The target is a PepSY domain-containing protein from Alphaproteobacteria.

Target sequence: MRKSLAILFLFATLGATGLARADEDDCTVPMAQWQPREAVQRVAAEQGVTVRRIKIDDGCYQINGRDASGRKVEIKVNPQTLEVIDIEYDD

Starting nanobody sequence: QVQLQESGGGLVQPGGSLRLSCAASGDISSIQLIGWYRQSPGKQRELVATILLLGGLGHVYSVKGRFTISRENAKNAWYLQMNSLKPEDTGVYYCHALQKGKRNSWGQGTQVTVSS

Modelled complex:
């Protein structure tokens, strides 16, 4: 605890800003800037994903669905830009 | 690691068309998605189009109906077809790859200038 306070105090970078390296595991978009769920459904459909559920996970939209070959897929998207952040197959 | 190289930029008149190309080398099998972004002067980089490589098939999403992304058959290259170009389409266009493990790779960019 004592050494962690020194890191927080010592420099303006605030160790929590490691997110600046853009490893996009999680989203930090304020709720006021989120696109509606319908926009996410439209994007997924245009990309050939049959959507089963759209949920919120780690501050992002997560699309649970199937790709065109029928394989189960989880797609995490930024809720403001709708950019794909991660794709995982559920085998 | 994946390396991306864009080409095909240039000067075009309003209403004209351009085809940008993105060639990938390196760990191609890790690529899950190819995207095109653009950056206008004084603005942040914005998404233009993606092709999502799911189930061995490419699934296209484009922010503007005038722009279409496609894959060169049997090659590690992708195109951005831009039609009915307008002055506001001027900017640097970047190719982007999303790889397994949430890794991202970017090209160096190619300039597109639409001059009235």
């Amino acid at each position: 605890m004592r050494k962690s306070l020194a890191i927080l105090f010592l420099f303006a970078t605030l160790g929590a800003t490691g997110l600046a390296r853009a490893d996009e595991d999680d989203c930090t978009v304020p709720m006021a800037q989120w696109q509606p769920r319908e926009a996410v459904q439209r994007v997924a459909a245009e990309q050939g994903v049959t959507v089963r559920r759209i949920k919120i996970d780690d501050g992002c939209y997560q699309i649970n669905g199937r790709d065109a070959s029928g394989r189960k897929v989880e797609i995490k998207v930024n809720p403001q830009t709708l950019e794909v952040i991660d794709i995982e197959y559920d085998d | 690691q994946v390396q991306l190289q864009e080409s095909g930029g240039g000067l075009v008149q309003p209403g004209g068309s351009l085809r940008l190309s993105c060639a990938a080398s390196g760990d191609i099998s890790s690529i899950q998605l190819i995207g095109w972004y653009r950056q206008s002067p004084g603005k942040q980089r914005e998404l233009v189009a993606t092709i999502l490589l799911l189930g061995g098939l490419g699934h296209v999403y484009s922010v503007k109906g005038r722009f279409t992304i496609s894959r060169e058959n049997a090659k590690n290259a992708w195109y951005l077809q831009m039609n009915s170009l307008k002055p506001e389409d001027t900017g640097v266009y970047y190719c982007h790859a999303l790889q397994k493990g949430k890794r991202n790779s970017w090209g160096q960019g190619t300039q597109v200038t639409v001059s009235s």

All structures and binding changes described here are computational predictions, not experimental observations.

## Round 1

The binder's Leu33, in CDR1, rests against the target's Val84. What follows from swapping leucine 33 to methionine?

The variant is predicted to bind worse, so the starting design remains the baseline. No reliable pose emerges, but branched leucine may fit this strand more snugly than flexible methionine.

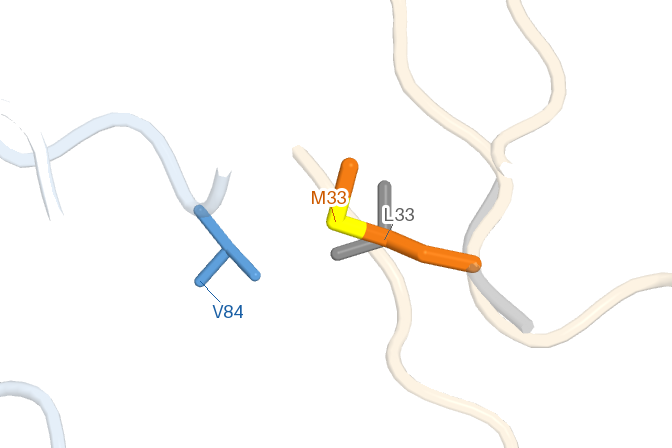
Leucine 33 to methionine near target Val84, with the old side chain gray, the new one orange and target residues blue. Here and below, any dashes link polar atoms that lie close in one sampled model; the text goes by what most predictions agree on, which may be fewer bonds.

## Round 2

In CDR3, Leu98 lies against target Val84, Ile85 and Ile87. How does leucine 98 to aspartate fare?

It is predicted to bind worse and is dropped. Its placement is uncertain, though burying a charge among hydrophobic residues is probably costly.

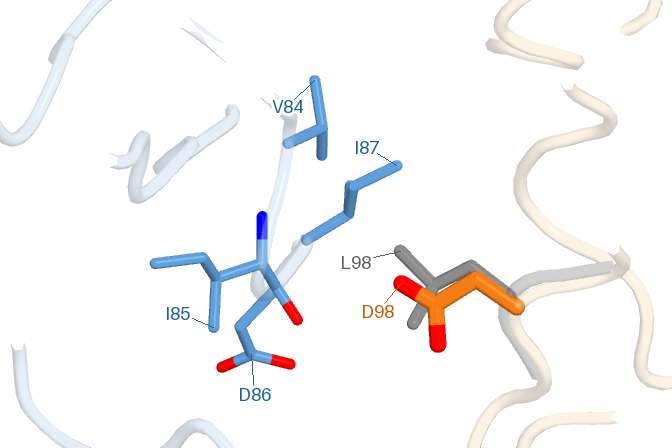
Leucine 98 to aspartate, overlaid on the earlier pose, with target Val84 through Ile87.

## Round 3

Leu54, in CDR2, touches target Asp67 and Tyr89. What does leucine 54 to tyrosine do?

Predicted binding is worse, and leucine stays. There is no dependable pose to explain why, although a rigid ring may be hard to accommodate.

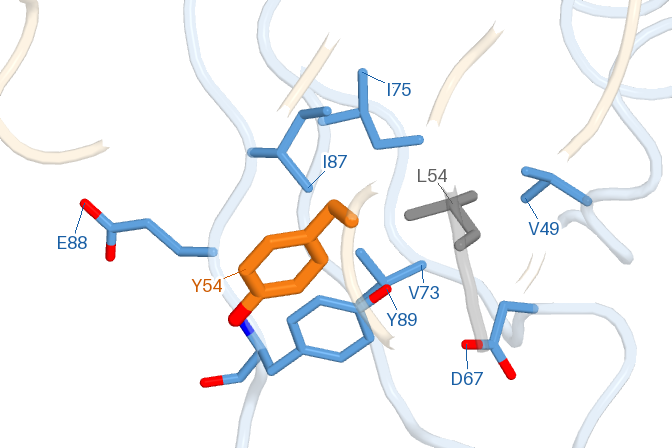
Leucine 54 to tyrosine, overlaid on the earlier pose, near target Asp67, Ile87 and Tyr89.

## Round 4

Binder Leu98 still covers target Val84, Ile85 and Ile87. What about leucine 98 to methionine?

This too is predicted to bind worse and is discarded. The new contacts are unresolved, but the result suggests that hydrophobicity alone is not enough.

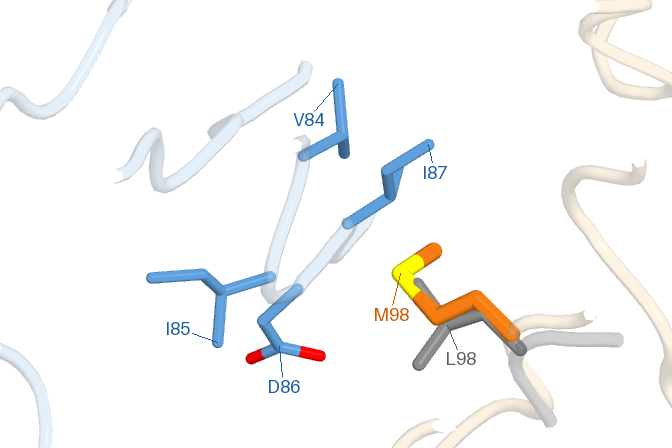
Leucine 98 to methionine beside target Val84 through Ile87.

## Round 5

The backbone of CDR2's Gly55 hydrogen-bonds to target Asp67 and Tyr89. What comes of glycine 55 to serine?

Predicted binding is about the same, so the baseline holds. Ser55 hydrogen-bonds to target Asp67 and Ser69 and keeps the backbone bond to Tyr89. The new bonding may merely replace bonds to water.

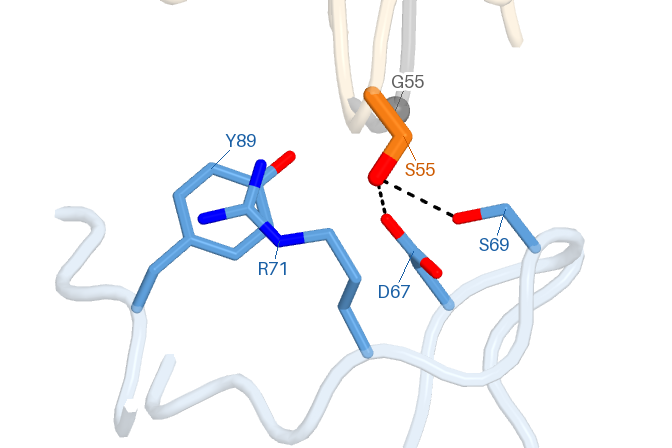
Glycine 55 to serine among target Asp67, Ser69, Arg71 and Tyr89.

## Round 6

With binder Leu54 against target Asp67 and Tyr89, how does leucine 54 to isoleucine compare?

It is predicted to bind about equally well and is not adopted. The pose shifts: Ile54 meets target Ile87 and Tyr89, while binder His59 loses its hydrogen bond to the target's Gln47 backbone. Gains and losses may cancel.

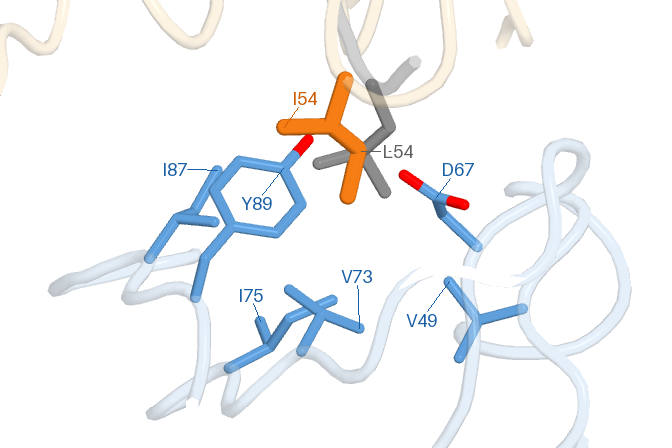
Leucine 54 to isoleucine near target Asp67, Ile87 and Tyr89.

## Round 7

CDR3's Lys102 touches target Asp86 and lies near the like charge of target Lys76. What is the effect of lysine 102 to arginine?

The variant is predicted to bind better and becomes the baseline. Arg102 keeps both neighbors and forms a salt bridge with Asp26 in a target loop. Its broad charged group may suit these acidic residues.

The binder also shifts. Its Leu33 reaches target Ile87, and its Thr50 and Leu52 gain backbone hydrogen bonds to target Gln47. Binder Gly55 and His59 lose their bonds to target Tyr89 and Gln47, respectively.

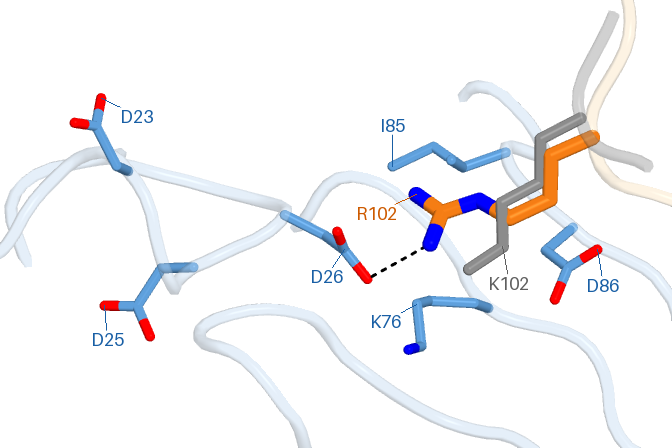
Lysine 102 to arginine near target Asp26, Lys76 and Asp86.

## Round 8

Binder Arg102 now pairs with target Asp26 and touches Asp86, close to Lys76. Where does arginine 102 to alanine lead?

Predicted binding is far worse, so arginine remains. No trustworthy pose is found, but alanine presumably forfeits both the charge pairing and the packing.

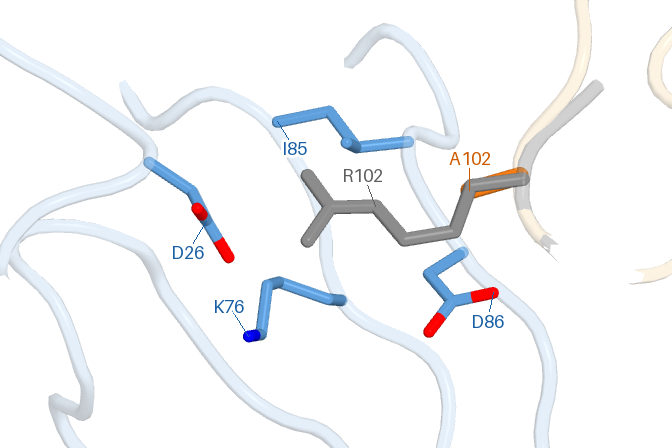
Arginine 102 to alanine near target Asp26, Lys76 and Asp86.

## Round 9

Binder Leu98 sits on the target's hydrophobic Val84, Ile85 and Ile87. How does leucine 98 to histidine turn out?

The design is predicted to bind worse and is set aside. Its geometry is unclear, though a polar ring is probably a poor match for this patch.

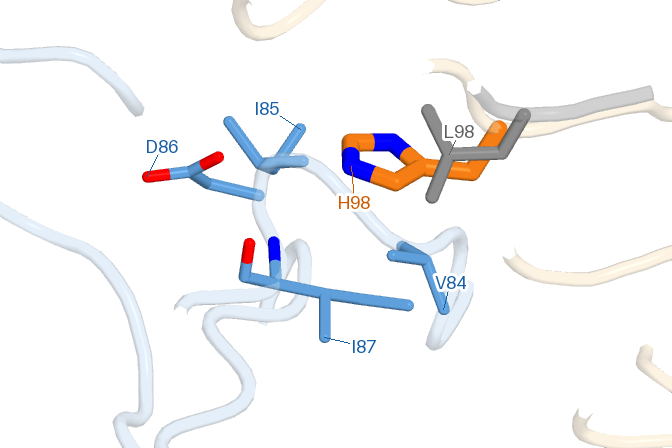
Leucine 98 to histidine beside target Val84 through Ile87.

## Round 10

CDR2's Thr50 hydrogen-bonds through both backbone and side chain to Gln47, on a target helix. What happens with threonine 50 to asparagine?

Better binding is predicted, and the swap joins Arg102 in the baseline. Asn50 makes the same kinds of bonds, while binder Leu54 loses contact with target Tyr89, and binder Leu98 with target Ile85. These contacts do not explain the gain.

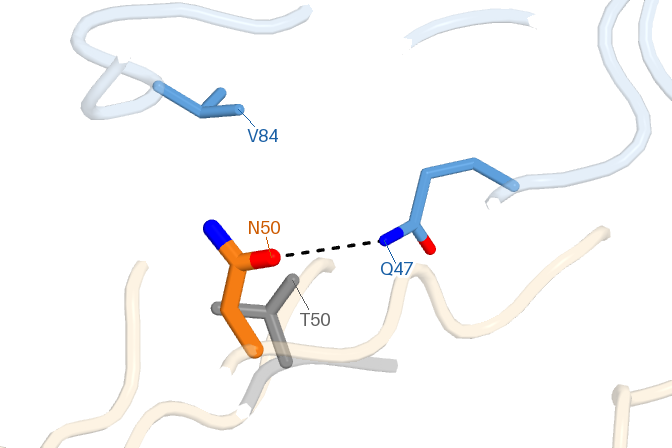
Threonine 50 to asparagine near target Gln47 and Val84.

## Round 11

Binder Gly55 now only grazes target Arg71. What does glycine 55 to tyrosine change?

Predicted binding hardly moves, and glycine stays. Tyr55 lies against target Gln47 and Gly48, and binder Val60 meets target Glu46. These contacts may be too superficial to matter.

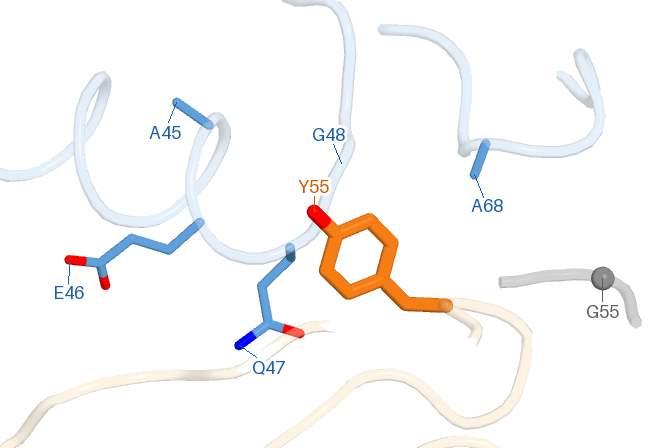
Glycine 55 to tyrosine, with the old binder overlaid on the new pose, near target Glu46, Gln47 and Gly48.

## Round 12

CDR2's Leu52 touches target Gln47 and Ile87, and its backbone hydrogen-bonds to that glutamine. How does leucine 52 to phenylalanine fare?

It is predicted to bind much like the baseline, which is retained. Phe52 preserves those contacts and adds target Ile75 and Val84. There seems to be room for a ring, but little reward.

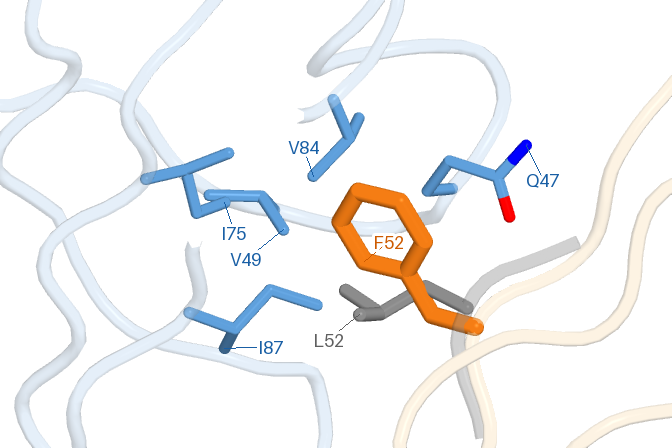
Leucine 52 to phenylalanine among target Gln47, Ile75, Val84 and Ile87.

## Round 13

In this baseline, binder Arg102 forms salt bridges with target Asp26 and Asp86, still near Lys76. What results from arginine 102 to lysine?

The reversal is predicted to bind worse and is not kept. Lys102 pairs with Asp26 and still touches Asp86, but loses that salt bridge. Arginine's wider tip probably engages both target acids more easily.

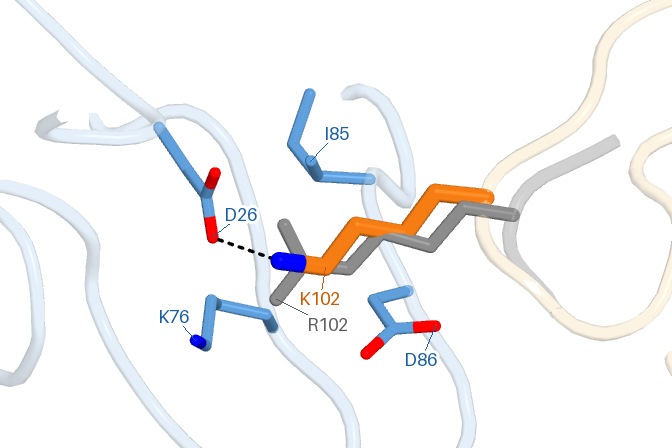
Arginine 102 to lysine near target Asp26, Lys76 and Asp86.

## Round 14

Binder Leu98 currently contacts target Val84 and Ile87. What does leucine 98 to methionine do in this setting?

Once again, predicted binding is worse and leucine stays. Met98 touches target Asp86 and Ile87 but leaves Val84, apparently trading a hydrophobic partner for a less suitable charged one.

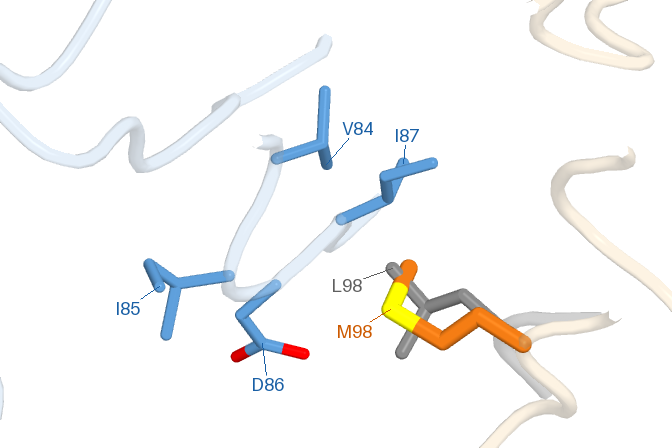
Leucine 98 to methionine beside target Val84 through Ile87.

## Round 15

CDR1's Gln32 rests on target Ile87 and hydrogen-bonds to its backbone. What follows from glutamine 32 to tryptophan?

The variant is predicted to bind worse and is dropped. Trp32 contacts target Ile87 and Tyr89 without the hydrogen bond, a loss the added packing probably cannot repay.

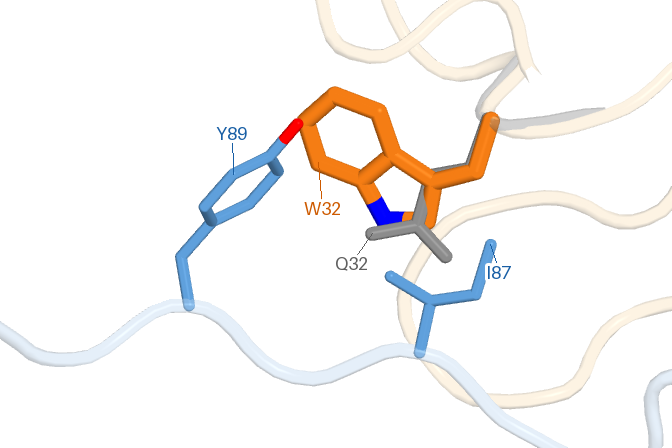
Glutamine 32 to tryptophan beside target Ile87 and Tyr89.

## Round 16

Binder Asn50 bonds to target Gln47 through backbone and side chain. How does asparagine 50 to alanine compare?

Far worse binding is predicted, so asparagine remains. Ala50 has no lasting contact with the target, and the pose shifts. Hydrogen bonds from binder Tyr37 to target Glu83 and from binder Leu52 to target Gln47 disappear, although binder Tyr61 and Leu98 gain contacts with target Gln47 and Ile85, respectively. A polar side chain here probably anchors the surrounding interface.

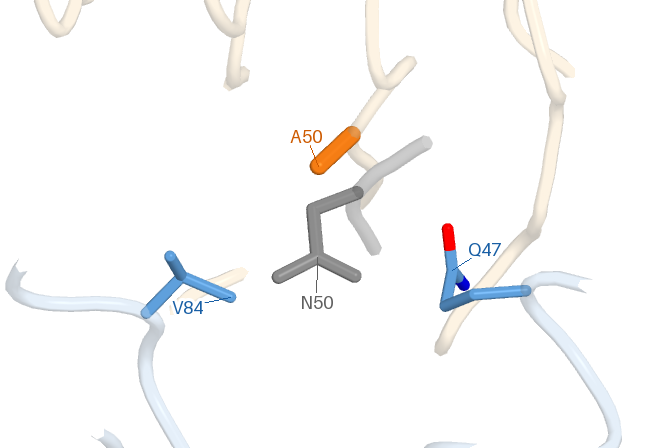
Asparagine 50 to alanine near target Gln47 and Val84.

## Round 17

Binder Leu33 lies against target Val84 and Ile87. What comes of leucine 33 to phenylalanine?

It is predicted to bind far worse, leaving the baseline unchanged. The variant cannot be placed reliably, but together with the methionine result, this suggests a site that closely fits leucine.

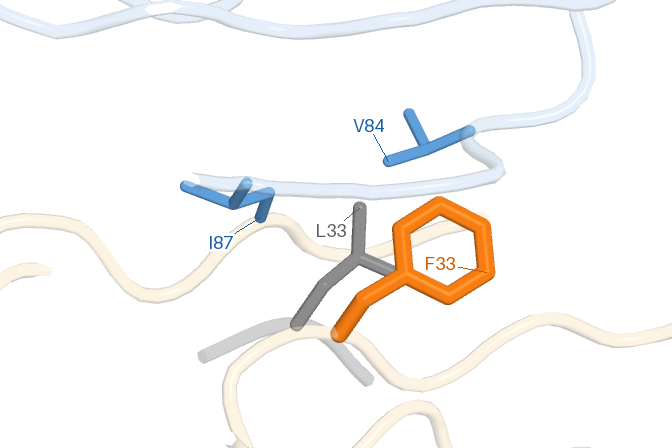
Leucine 33 to phenylalanine beside target Val84 and Ile87.

## Round 18

Binder Leu54 now rests against target Asp67. What is the effect of leucine 54 to arginine?

The design is predicted to bind far better and becomes the baseline. Arg54 forms a salt bridge with target Asp91, lies against target Arg71 and Tyr89, and hydrogen-bonds to that tyrosine through its own backbone. Binder Gly55 gains a backbone-to-backbone bond with target Ala68, and binder Leu57 meets target Gln47 and Gly48. The salt bridge and closer seating of CDR2 likely outweigh repulsion from Arg71.

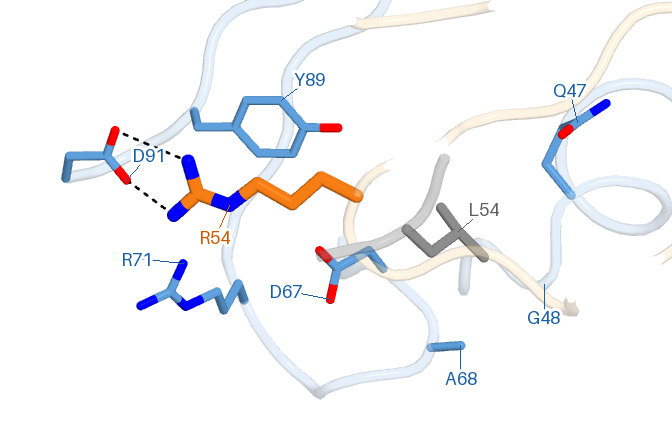
Leucine 54 to arginine near target Asp67, Arg71, Tyr89 and Asp91.

## What the predictions favor

The best design combines lysine 102 to arginine, threonine 50 to asparagine and leucine 54 to arginine. It is predicted to bind far better than the start, with a confidently modelled interface.

Final sequence: QVQLQESGGGLVQPGGSLRLSCAASGDISSIQLIGWYRQSPGKQRELVANILLRGGLGHVYSVKGRFTISRENAKNAWYLQMNSLKPEDTGVYYCHALQKGRRNSWGQGTQVTVSS

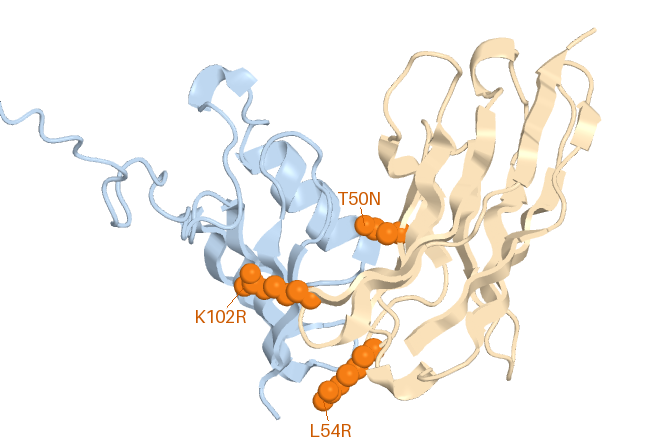
The final complex, with the target pale blue, the binder pale orange and the changed side chains as orange spheres.

The predictions favor leucines at binder positions 33 and 98, covering the target's hydrophobic patch around Val84 and Ile87. Around them, they favor hydrogen-bonding side chains: Gln32 for the target's Ile87 backbone and Asn50 for its Gln47. Framework Tyr37 and Leu47 contact target Glu83 but were never varied. Arginines suit the target's acidic sites, with binder Arg102 reaching Asp26 and Asp86, and binder Arg54 reaching Asp91.

On the binder, the predictions argue against replacing leucine 33 or 98, shrinking position 50 or 102 to alanine, or placing tryptophan at 32 or tyrosine at 54. Positions 52 and 55 tolerate the swaps tried, but extra contacts there bring no clear predicted gain.